# Reading the interface between a minibinder and QbsD

QbsD is a protein from Gammaproteobacteria, and the sequence used here may represent just one domain of it. The site of interest spans helices, strands and loops, offering a mix of aromatic, aliphatic and charged side chains.

Target sequence: MLVLSQVQLDEIVKHAEKEHPIEACGLIVGPCGSNKPELVIPMHNSAASEVYFRFDSRQQLQVWRQMEEKELEPIVLYHSHSGSRAYPSREDLAFSVSPQIHHVILSTAPASRLELRSYRYVQGHAVEEIIKITQ

The starting design is a helical minibinder of 91 residues: RNVRKNAAFYYLLLEFFSRFVVANRAQKGLDTRFSDDDLKTIRAIFLAIDKYADTGDLKDLKDTVRKEEPKFADMNMPEEDAKNFVAAVMQ

Here is the predicted structure of the unmutated complex.
Amino acid sequence: MLVLSQVQLDEIVKHAEKEHPIEACGLIVGPCGSNKPELVIPMHNSAASEVYFRFDSRQQLQVWRQMEEKELEPIVLYHSHSGSRAYPSREDLAFSVSPQIHHVILSTAPASRLELRSYRYVQGHAVEEIIKITQ
Amino acid sequence: RNVRKNAAFYYLLLEFFSRFVVANRAQKGLDTRFSDDDLKTIRAIFLAIDKYADTGDLKDLKDTVRKEEPKFADMNMPEEDAKNFVAAVMQ
Repeated sequence: MLVLSQVQLDEIVKHAEKEHPIEACGLIVGPCGSNKPELVIPMHNSAASEVYFRFDSRQQLQVWRQMEEKELEPIVLYHSHSGSRAYPSREDLAFSVSPQIHHVILSTAPASRLELRSYRYVQGHAVEEIIKITQ
Repeated sequence: RNVRKNAAFYYLLLEFFSRFVVANRAQKGLDTRFSDDDLKTIRAIFLAIDKYADTGDLKDLKDTVRKEEPKFADMNMPEEDAKNFVAAVMQ
């Protein structure tokens, strides 16, 4: 189960709608070992693509250094799908090596607009998990 | 023990390493599938991150990245992204 606040959800939705039809991407970080999402960090999609995403490598390094100093770790990796439902693509599954991260997908496609799902990736398979939204 | 060492960033660095390779190959019109040699490099780094997660010692991860770094260009890792990846591990 992944617990998100309404504020965190609103930040992800705002980011994804602003970037549409380009895929938005970012992180939610929290205290090491907590599994508690606390801070949304929107990231630049340096691929500038409607069908996949890539973090800007300088931004990624900057974020890693700041989070290590503060004893924060990535809890959620989020991205948007502009032309499909909130289900991981073959590429999303193929690249995942992060055993602890929640992969959150938001659809901005008209037919599935604001569909929001969370997955863990286990041995090349997506395992969907419940998202609970708190106030 | 439920608290791991701060390995999550290194796992994400490796995940995005793979994405940079595939994106660069796609831009160049190359085959985006990883060869057995590509997978050996990725797995070597992954296992070194696992060891850091268990021990808190970065020595093996740093040594592994130094050993594998000459292969990054052959994998089509973009030069700037390779520098940033190495810098993140070596600090």

Every complex described here is a computed model, and every binding outcome is a prediction rather than a measurement. Each mutant is built on the incumbent, the best design so far, and compared with it. Substitutions are always in the binder. The first incumbent is the starting design, which has no reliable placement on QbsD.

## Helix 4 and the early turns of helix 1

Q: Would the p.Asp81Gln mutant be preferred over the incumbent for engaging QbsD?

A: No, the incumbent is predicted to bind better. Glutamine removes a negative charge from helix 4 and lengthens the side chain. Neither design is placed with confidence, so no particular contact explains the loss.

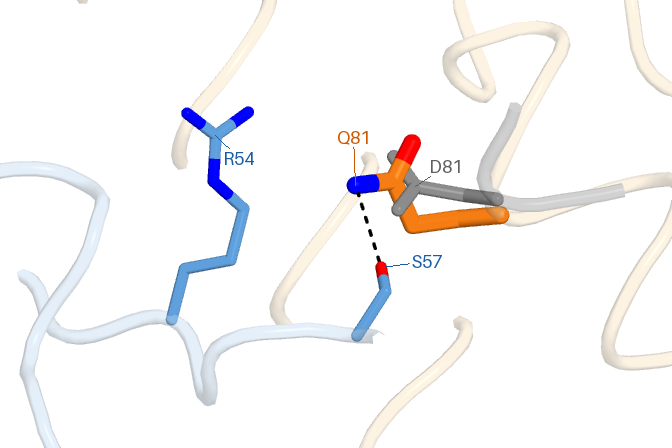
The p.Asp81Gln substitution with target Arg54 and Ser57, showing the old side chain in gray, the new one in orange and target residues in blue. Here and below, any dashes link polar atoms that lie close in one sampled model; only those that persist from model to model count as bonds in the text.

Q: Does p.Tyr11Phe give QbsD a stronger predicted partner?

A: No, the model suggests a weaker one. This helix 1 position keeps its ring and loses its hydroxyl. The polar tip may be useful, but both complexes are too uncertain to show how.

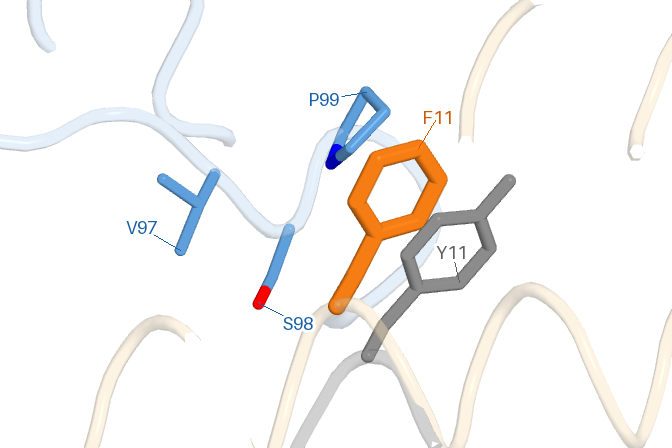
The p.Tyr11Phe substitution with target Val97, Ser98 and Pro99.

Q: Does p.Leu12Phe improve modeled binding?

A: No, it makes predicted binding worse. A branched aliphatic side chain on helix 1 becomes a larger, rigid ring. The binder still lacks a dependable orientation, leaving the cause open.

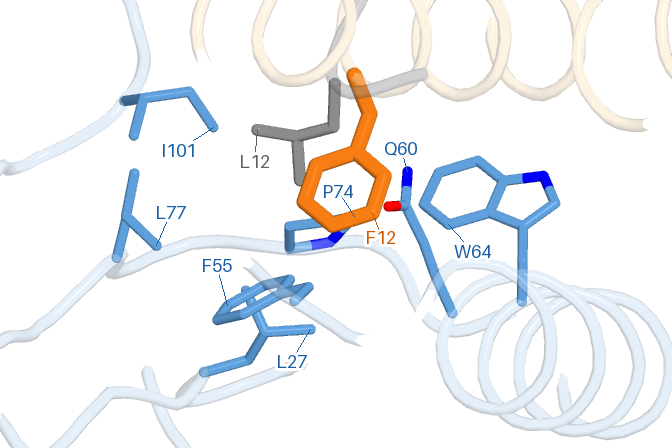
The p.Leu12Phe substitution with target residues including Trp64, Pro74 and Ile101.

Q: Is p.Leu12Met expected to be a gain-of-affinity substitution?

A: No, computed affinity is about the same, and Leu12 stays. Methionine is hydrophobic and flexible, which may make it a closer stand-in for leucine than phenylalanine is. There are no trustworthy contacts to confirm this.

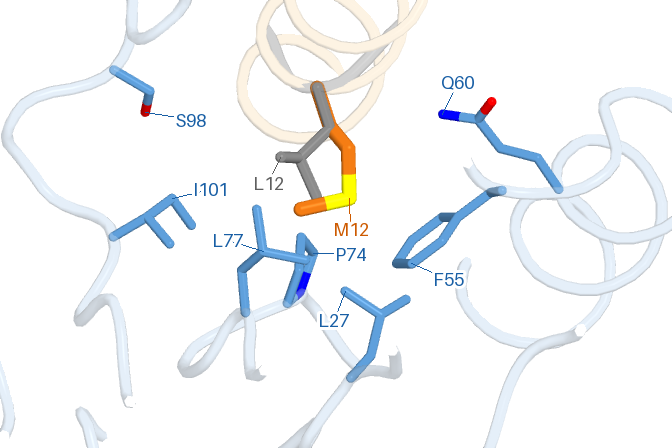
The p.Leu12Met substitution with target residues including Phe55, Pro74 and Leu77.

## Helix 1 from Ala8 to Phe16

Q: Would p.Glu15Asp be preferred over the incumbent?

A: No, neither is predicted to bind better. The mutant does settle into a defined position, with Asp15 resting against target Ser96 and hydrogen bonding to the backbone of Val97. That clearer placement brings no advantage, so Glu15 stays.

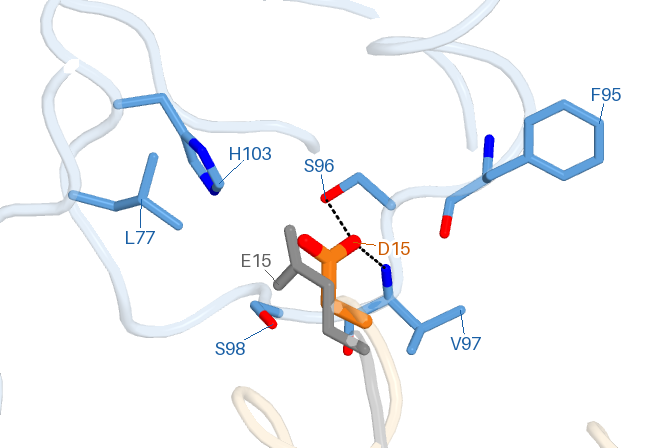
The p.Glu15Asp substitution with target residues including Ser96 and Val97.

Q: Does QbsD get a stronger modeled partner from p.Glu15Lys?

A: No, it gets one predicted to be weaker. Lysine reverses the charge, and the binder's placement is unresolved. Since aspartate is tolerated in the same background, position 15 may prefer an acid to a base.

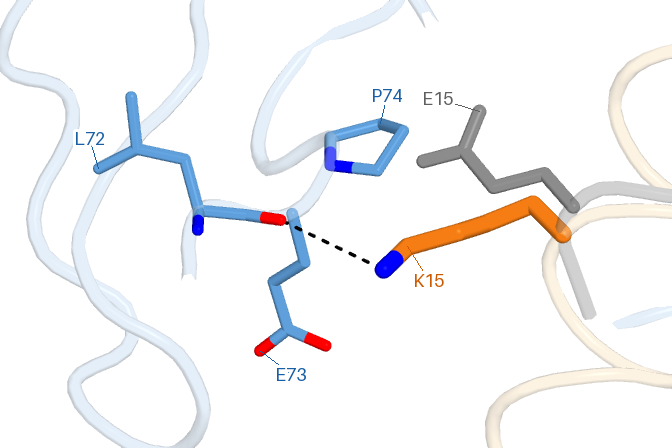
The p.Glu15Lys substitution, with the old binder laid onto the new pose, and target Leu72, Glu73 and Pro74.

Q: Does p.Ala8Leu improve computed binding?

A: No, predicted binding worsens. Leucine adds hydrophobic bulk where helix 1 has only a methyl group. Neither version docks convincingly, so the loss has no clear structural explanation.

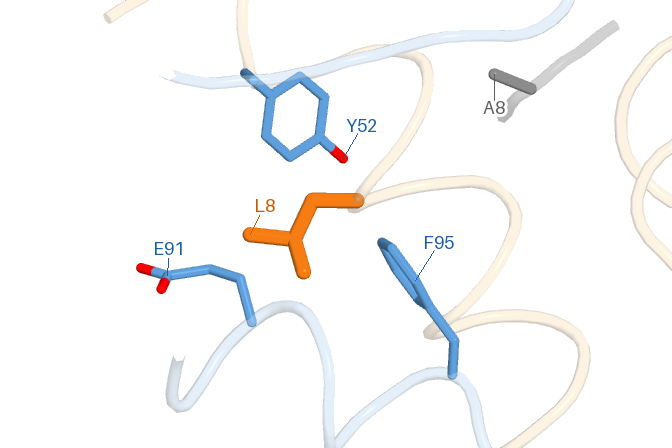
The p.Ala8Leu substitution, with the old binder laid onto the new pose, and target Tyr52, Glu91 and Phe95.

Q: Does p.Leu12Asn bring a gain in predicted affinity?

A: No, it reduces modeled affinity. Asparagine is close to leucine in size but polar, and again no firm placement emerges. Taken with phenylalanine and methionine, it suggests that position 12 suits a nonaromatic hydrophobic residue.

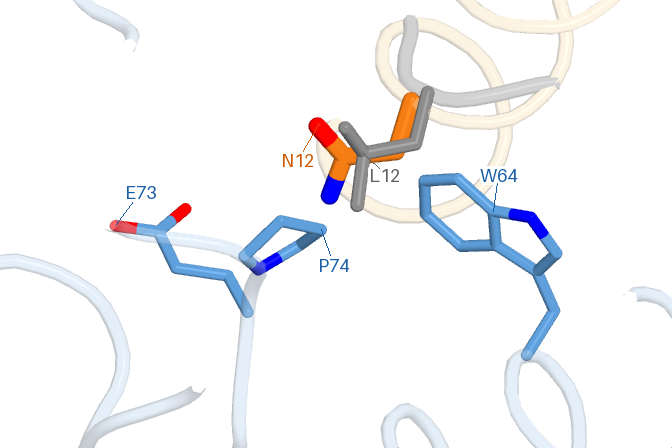
The p.Leu12Asn substitution, with the old binder laid onto the new pose, and target Trp64, Glu73 and Pro74.

Q: Would p.Ala8Trp be favored over the incumbent for engaging the target?

A: No, their predicted binding is about equal. The mutant takes up a defined position, where Trp8 hydrogen bonds to target Glu73 and lies against Glu73, Ser98 and Gln100. Tryptophan is tolerated where leucine is not, so size alone cannot explain this position. Ala8 stays.

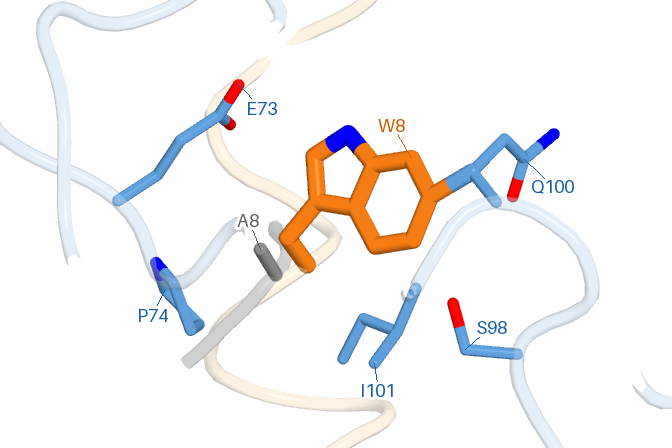
The p.Ala8Trp substitution with target residues including Glu73, Ser98 and Gln100.

Q: Does p.Phe16Asn give QbsD a stronger predicted partner?

A: Yes, a far stronger one in the model, and it becomes the incumbent. Where the Phe16 design has no settled position, Asn16 sits against target Phe55 and Gln60, hydrogen bonding to the Phe55 backbone and to Gln60.

An amide can both donate and accept hydrogen bonds, whereas a phenyl ring would leave polar groups beneath it without partners. The likely lesson is that this spot needs a compact polar side chain, which helps fix helix 1 in place.

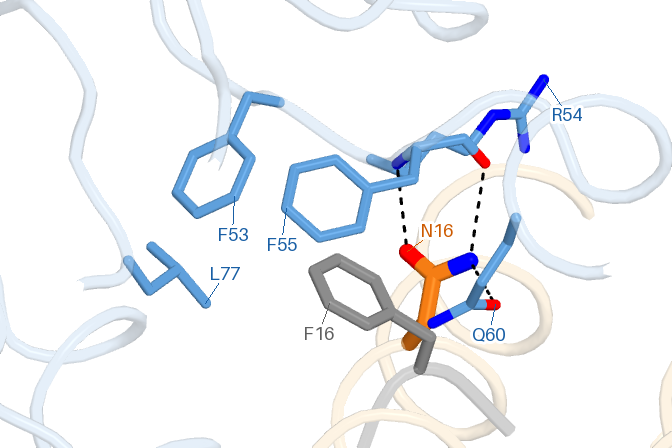
The p.Phe16Asn substitution with target residues including Phe55 and Gln60.

## Toward the two ends of helix 1

Q: Does p.Phe20Tyr improve modeled binding?

A: No, the prediction is roughly neutral, and Phe20 stays. Both rings lie against target Arg54 and Ser57, and tyrosine adds a hydrogen bond to the Phe55 backbone. Binder Glu15 also gains hydrogen bonds to the backbone of target Val97 and Ser98. However, binder Lys5 loses its salt bridge to target Glu68, and binder Asn6 its hydrogen bond to target Glu73, so the changes may cancel.

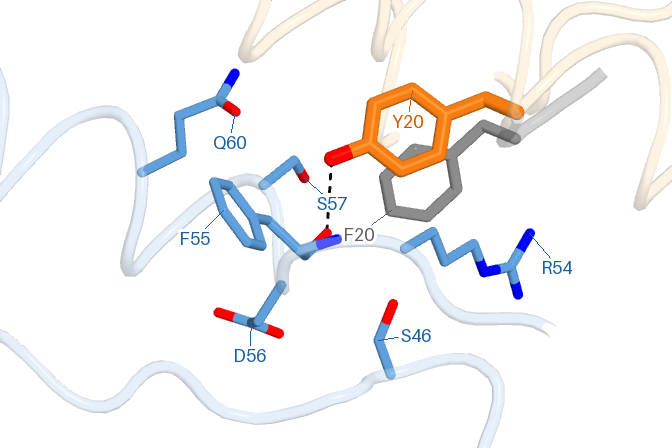
The p.Phe20Tyr substitution with target residues including Arg54, Phe55 and Ser57.

Q: Is p.Phe20Lys predicted to be a gain-of-affinity substitution?

A: No, computed affinity falls. Lysine still touches target Arg54 but trades packing against Ser57 for a hydrogen bond. The links from binder Lys5 and Asn6 to target Glu68 and Glu73 also break, as they do with tyrosine. The likelier costs are therefore the missing ring and a positive charge beside Arg54.

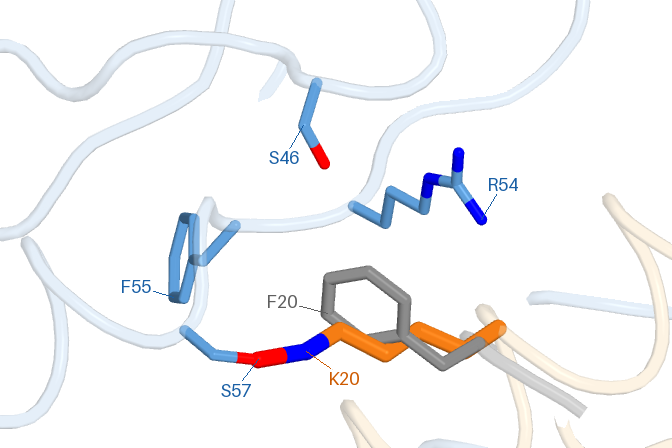
The p.Phe20Lys substitution with target Ser46, Arg54, Phe55 and Ser57.

Q: Would the p.Gln27Asn mutant be preferred over the incumbent?

A: No, neither is expected to bind better. Neither amide keeps a consistent contact with QbsD from this far end of helix 1, which probably explains why shortening it matters little. Contacts shift elsewhere without net benefit, and Gln27 stays.

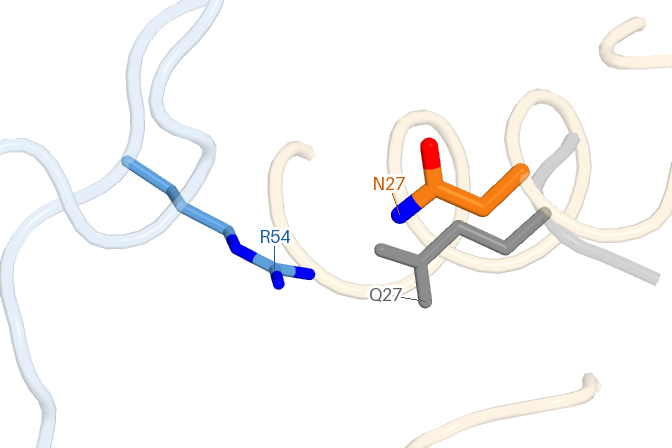
The p.Gln27Asn substitution with target Arg54.

Q: Does p.Asn6Leu offer QbsD a stronger modeled partner?

A: No, the prediction is an equivalent one. Asn6 touches and hydrogen bonds to target Glu73, while leucine leans on target Trp64 instead. A polar contact seems to be exchanged for a hydrophobic one of similar value. Asn6 stays.

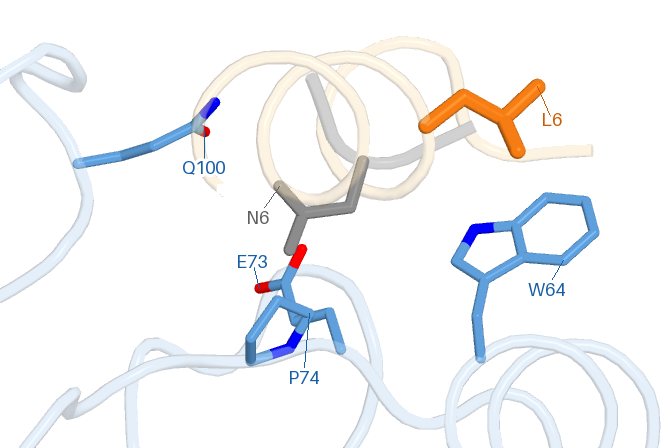
The p.Asn6Leu substitution with target Trp64, Glu73, Pro74 and Gln100.

## Around target Val97 and Ser57

Q: Does p.Phe46Leu improve computed binding?

A: Yes, predicted binding improves, and Leu46 joins Asn16 in the incumbent. Both the old and new side chains reach from helix 2 to target Val97. Elsewhere, binder Glu15 gains a hydrogen bond to target His103, while the Lys5 salt bridge and the Asn6 contacts at the start of the binder disappear. The smaller leucine may fit more comfortably against Val97, though the contacts do not settle the reason.

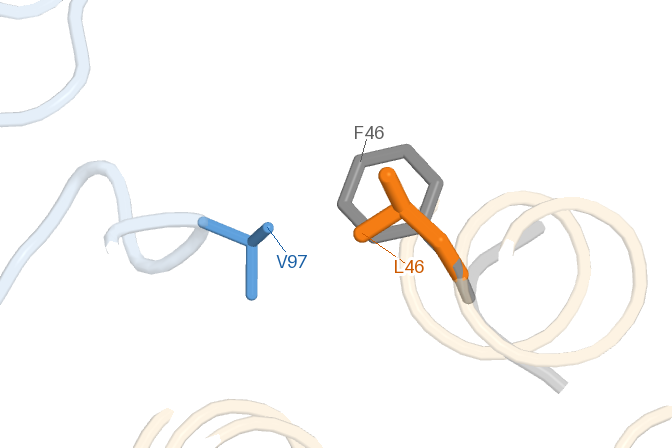
The p.Phe46Leu substitution with target Val97.

Q: Does p.Asp81Tyr bring a gain in modeled affinity?

A: No, it greatly reduces predicted affinity. Asp81 on helix 4 touches target Ser57 and hydrogen bonds to it, whereas tyrosine keeps only the packing. A short carboxylate is a good acceptor for serine. Glutamine also fares poorly in the starting design, which suggests that aspartate's length, its charge or both matter here.

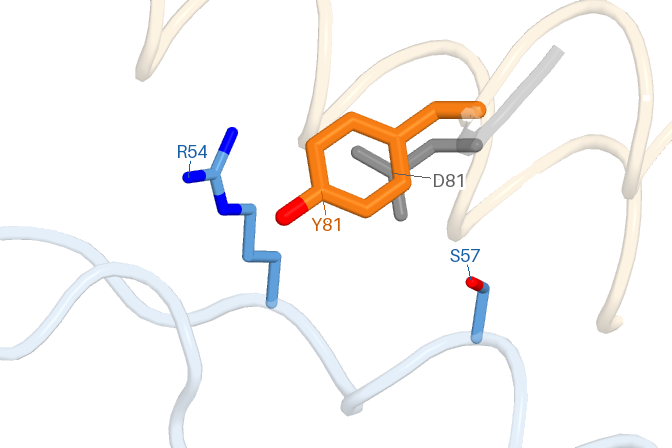
The p.Asp81Tyr substitution with target Arg54 and Ser57.

Q: With Asn16 and Leu46 in place, would p.Glu15Asp be preferred over the incumbent?

A: No, the incumbent is predicted to bind far better. Aspartate keeps the contact with target Phe95 but loses the hydrogen bond to His103, and binder Tyr11 parts from target Pro99. The same substitution is neutral in the starting design. Plausibly, once helix 1 is seated, an acid that is one methylene shorter cannot reach its polar partners.

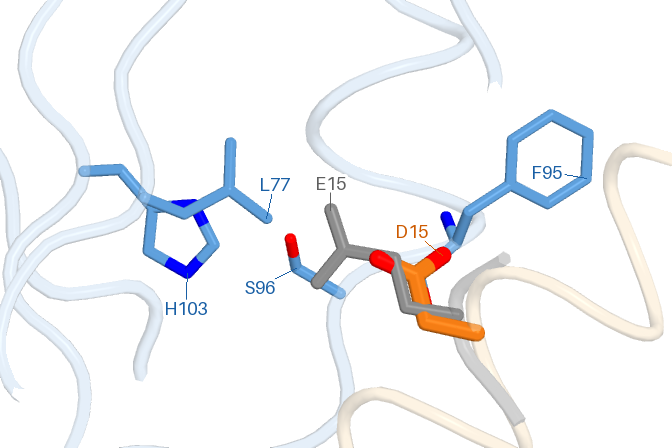
The p.Glu15Asp substitution with target Leu77, Phe95, Ser96 and His103.

## The face opposite target Trp64

Q: Does p.Tyr10Thr give QbsD a stronger predicted partner?

A: No, the model indicates a weaker one. Tyr10 on helix 1 rests against target Trp64, which threonine only grazes, and binder Glu15 loses its bond to target His103. New contacts from binder Phe9 to target Val63 and binder Ala88 to Trp64 do not compensate. Threonine's smaller surface and lower preference for helices may both contribute.

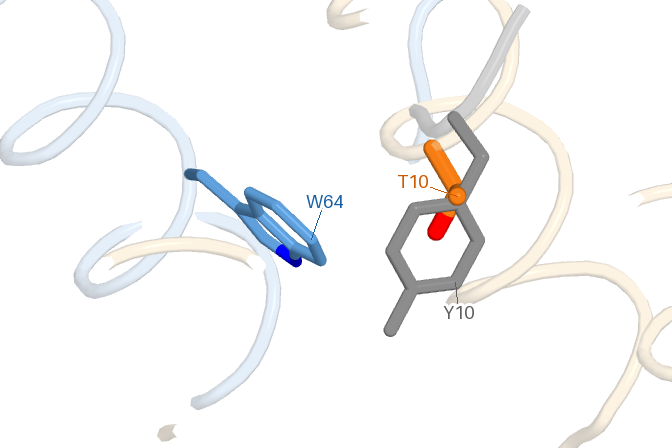
The p.Tyr10Thr substitution with target Trp64.

Q: Is p.Phe9Lys expected to be a gain-of-affinity substitution?

A: Yes, predicted affinity improves greatly, and this mutant becomes the incumbent. Phe9 on helix 1 touches target Trp64, Met67 and Pro74. Lysine gives up Met67, keeps the others, and adds a salt bridge to Glu68 and a backbone hydrogen bond with Trp64. Its hydrocarbon stem appears to do much of the ring's work while its charged tip pairs with the acid.

The neighbors adjust too. Binder Leu12 reaches target Trp64 as binder Tyr10 leaves it, and binder Tyr11 leaves target Pro99. Binder Glu15 exchanges its bond to target His103 for one to the Val97 backbone and gains contact with Ser96.

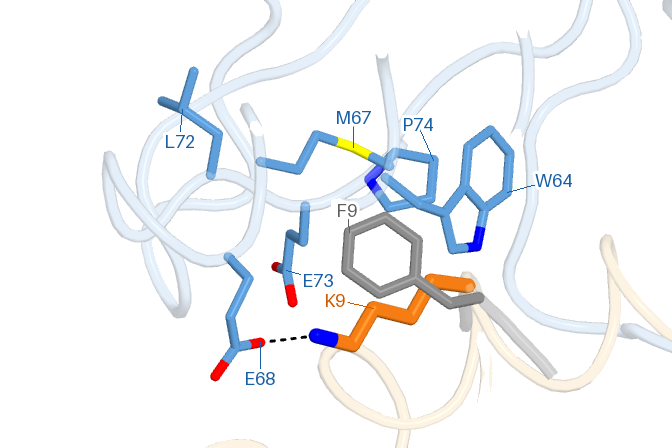
The p.Phe9Lys substitution with target residues including Trp64, Met67, Glu68 and Pro74.

## The whole interface

The best design of the series is p.Phe9Lys/p.Phe16Asn/p.Phe46Leu. It has a confidently modeled interface and is predicted to bind far better than the starting design.

Its sequence: RNVRKNAAKYYLLLENFSRFVVANRAQKGLDTRFSDDDLKTIRAILLAIDKYADTGDLKDLKDTVRKEEPKFADMNMPEEDAKNFVAAVMQ

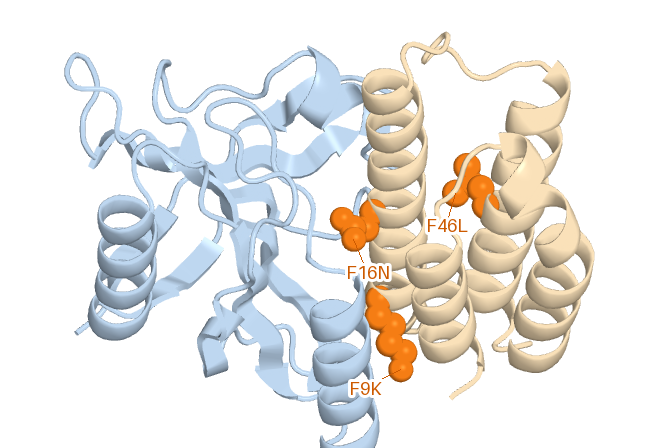
The whole final complex, with the target pale blue, the binder pale orange and side chains that differ from the start as orange spheres.

Helix 1 carries most of the interface. Binder Ala8, Lys9, Leu12 and Leu13 cover the target patch around Trp64, Pro74 and Ile101. Further along, binder Glu15, Asn16 and Arg19 hydrogen bond to the backbone of target loops, at Val97 and Ser98, at Phe55 and at Phe53, respectively.

On this helix, the predictions favor a compact amide at position 16 and a long, positively charged side chain at position 9, within reach of target Glu68. They also favor glutamate's length and charge at 15, leucine or methionine at 12, and an aromatic ring at 20. On the supporting helices, they favor leucine at 46 against target Val97 and aspartate at 81 against target Ser57.

The predictions argue against phenylalanine at binder positions 9, 11, 12, 16 and 46, lysine at 15 or 20, leucine at 8 and threonine at 10. Overall, they favor a binder that covers the hydrophobic patches of QbsD while giving the nearby backbone and charged groups polar partners of suitable length.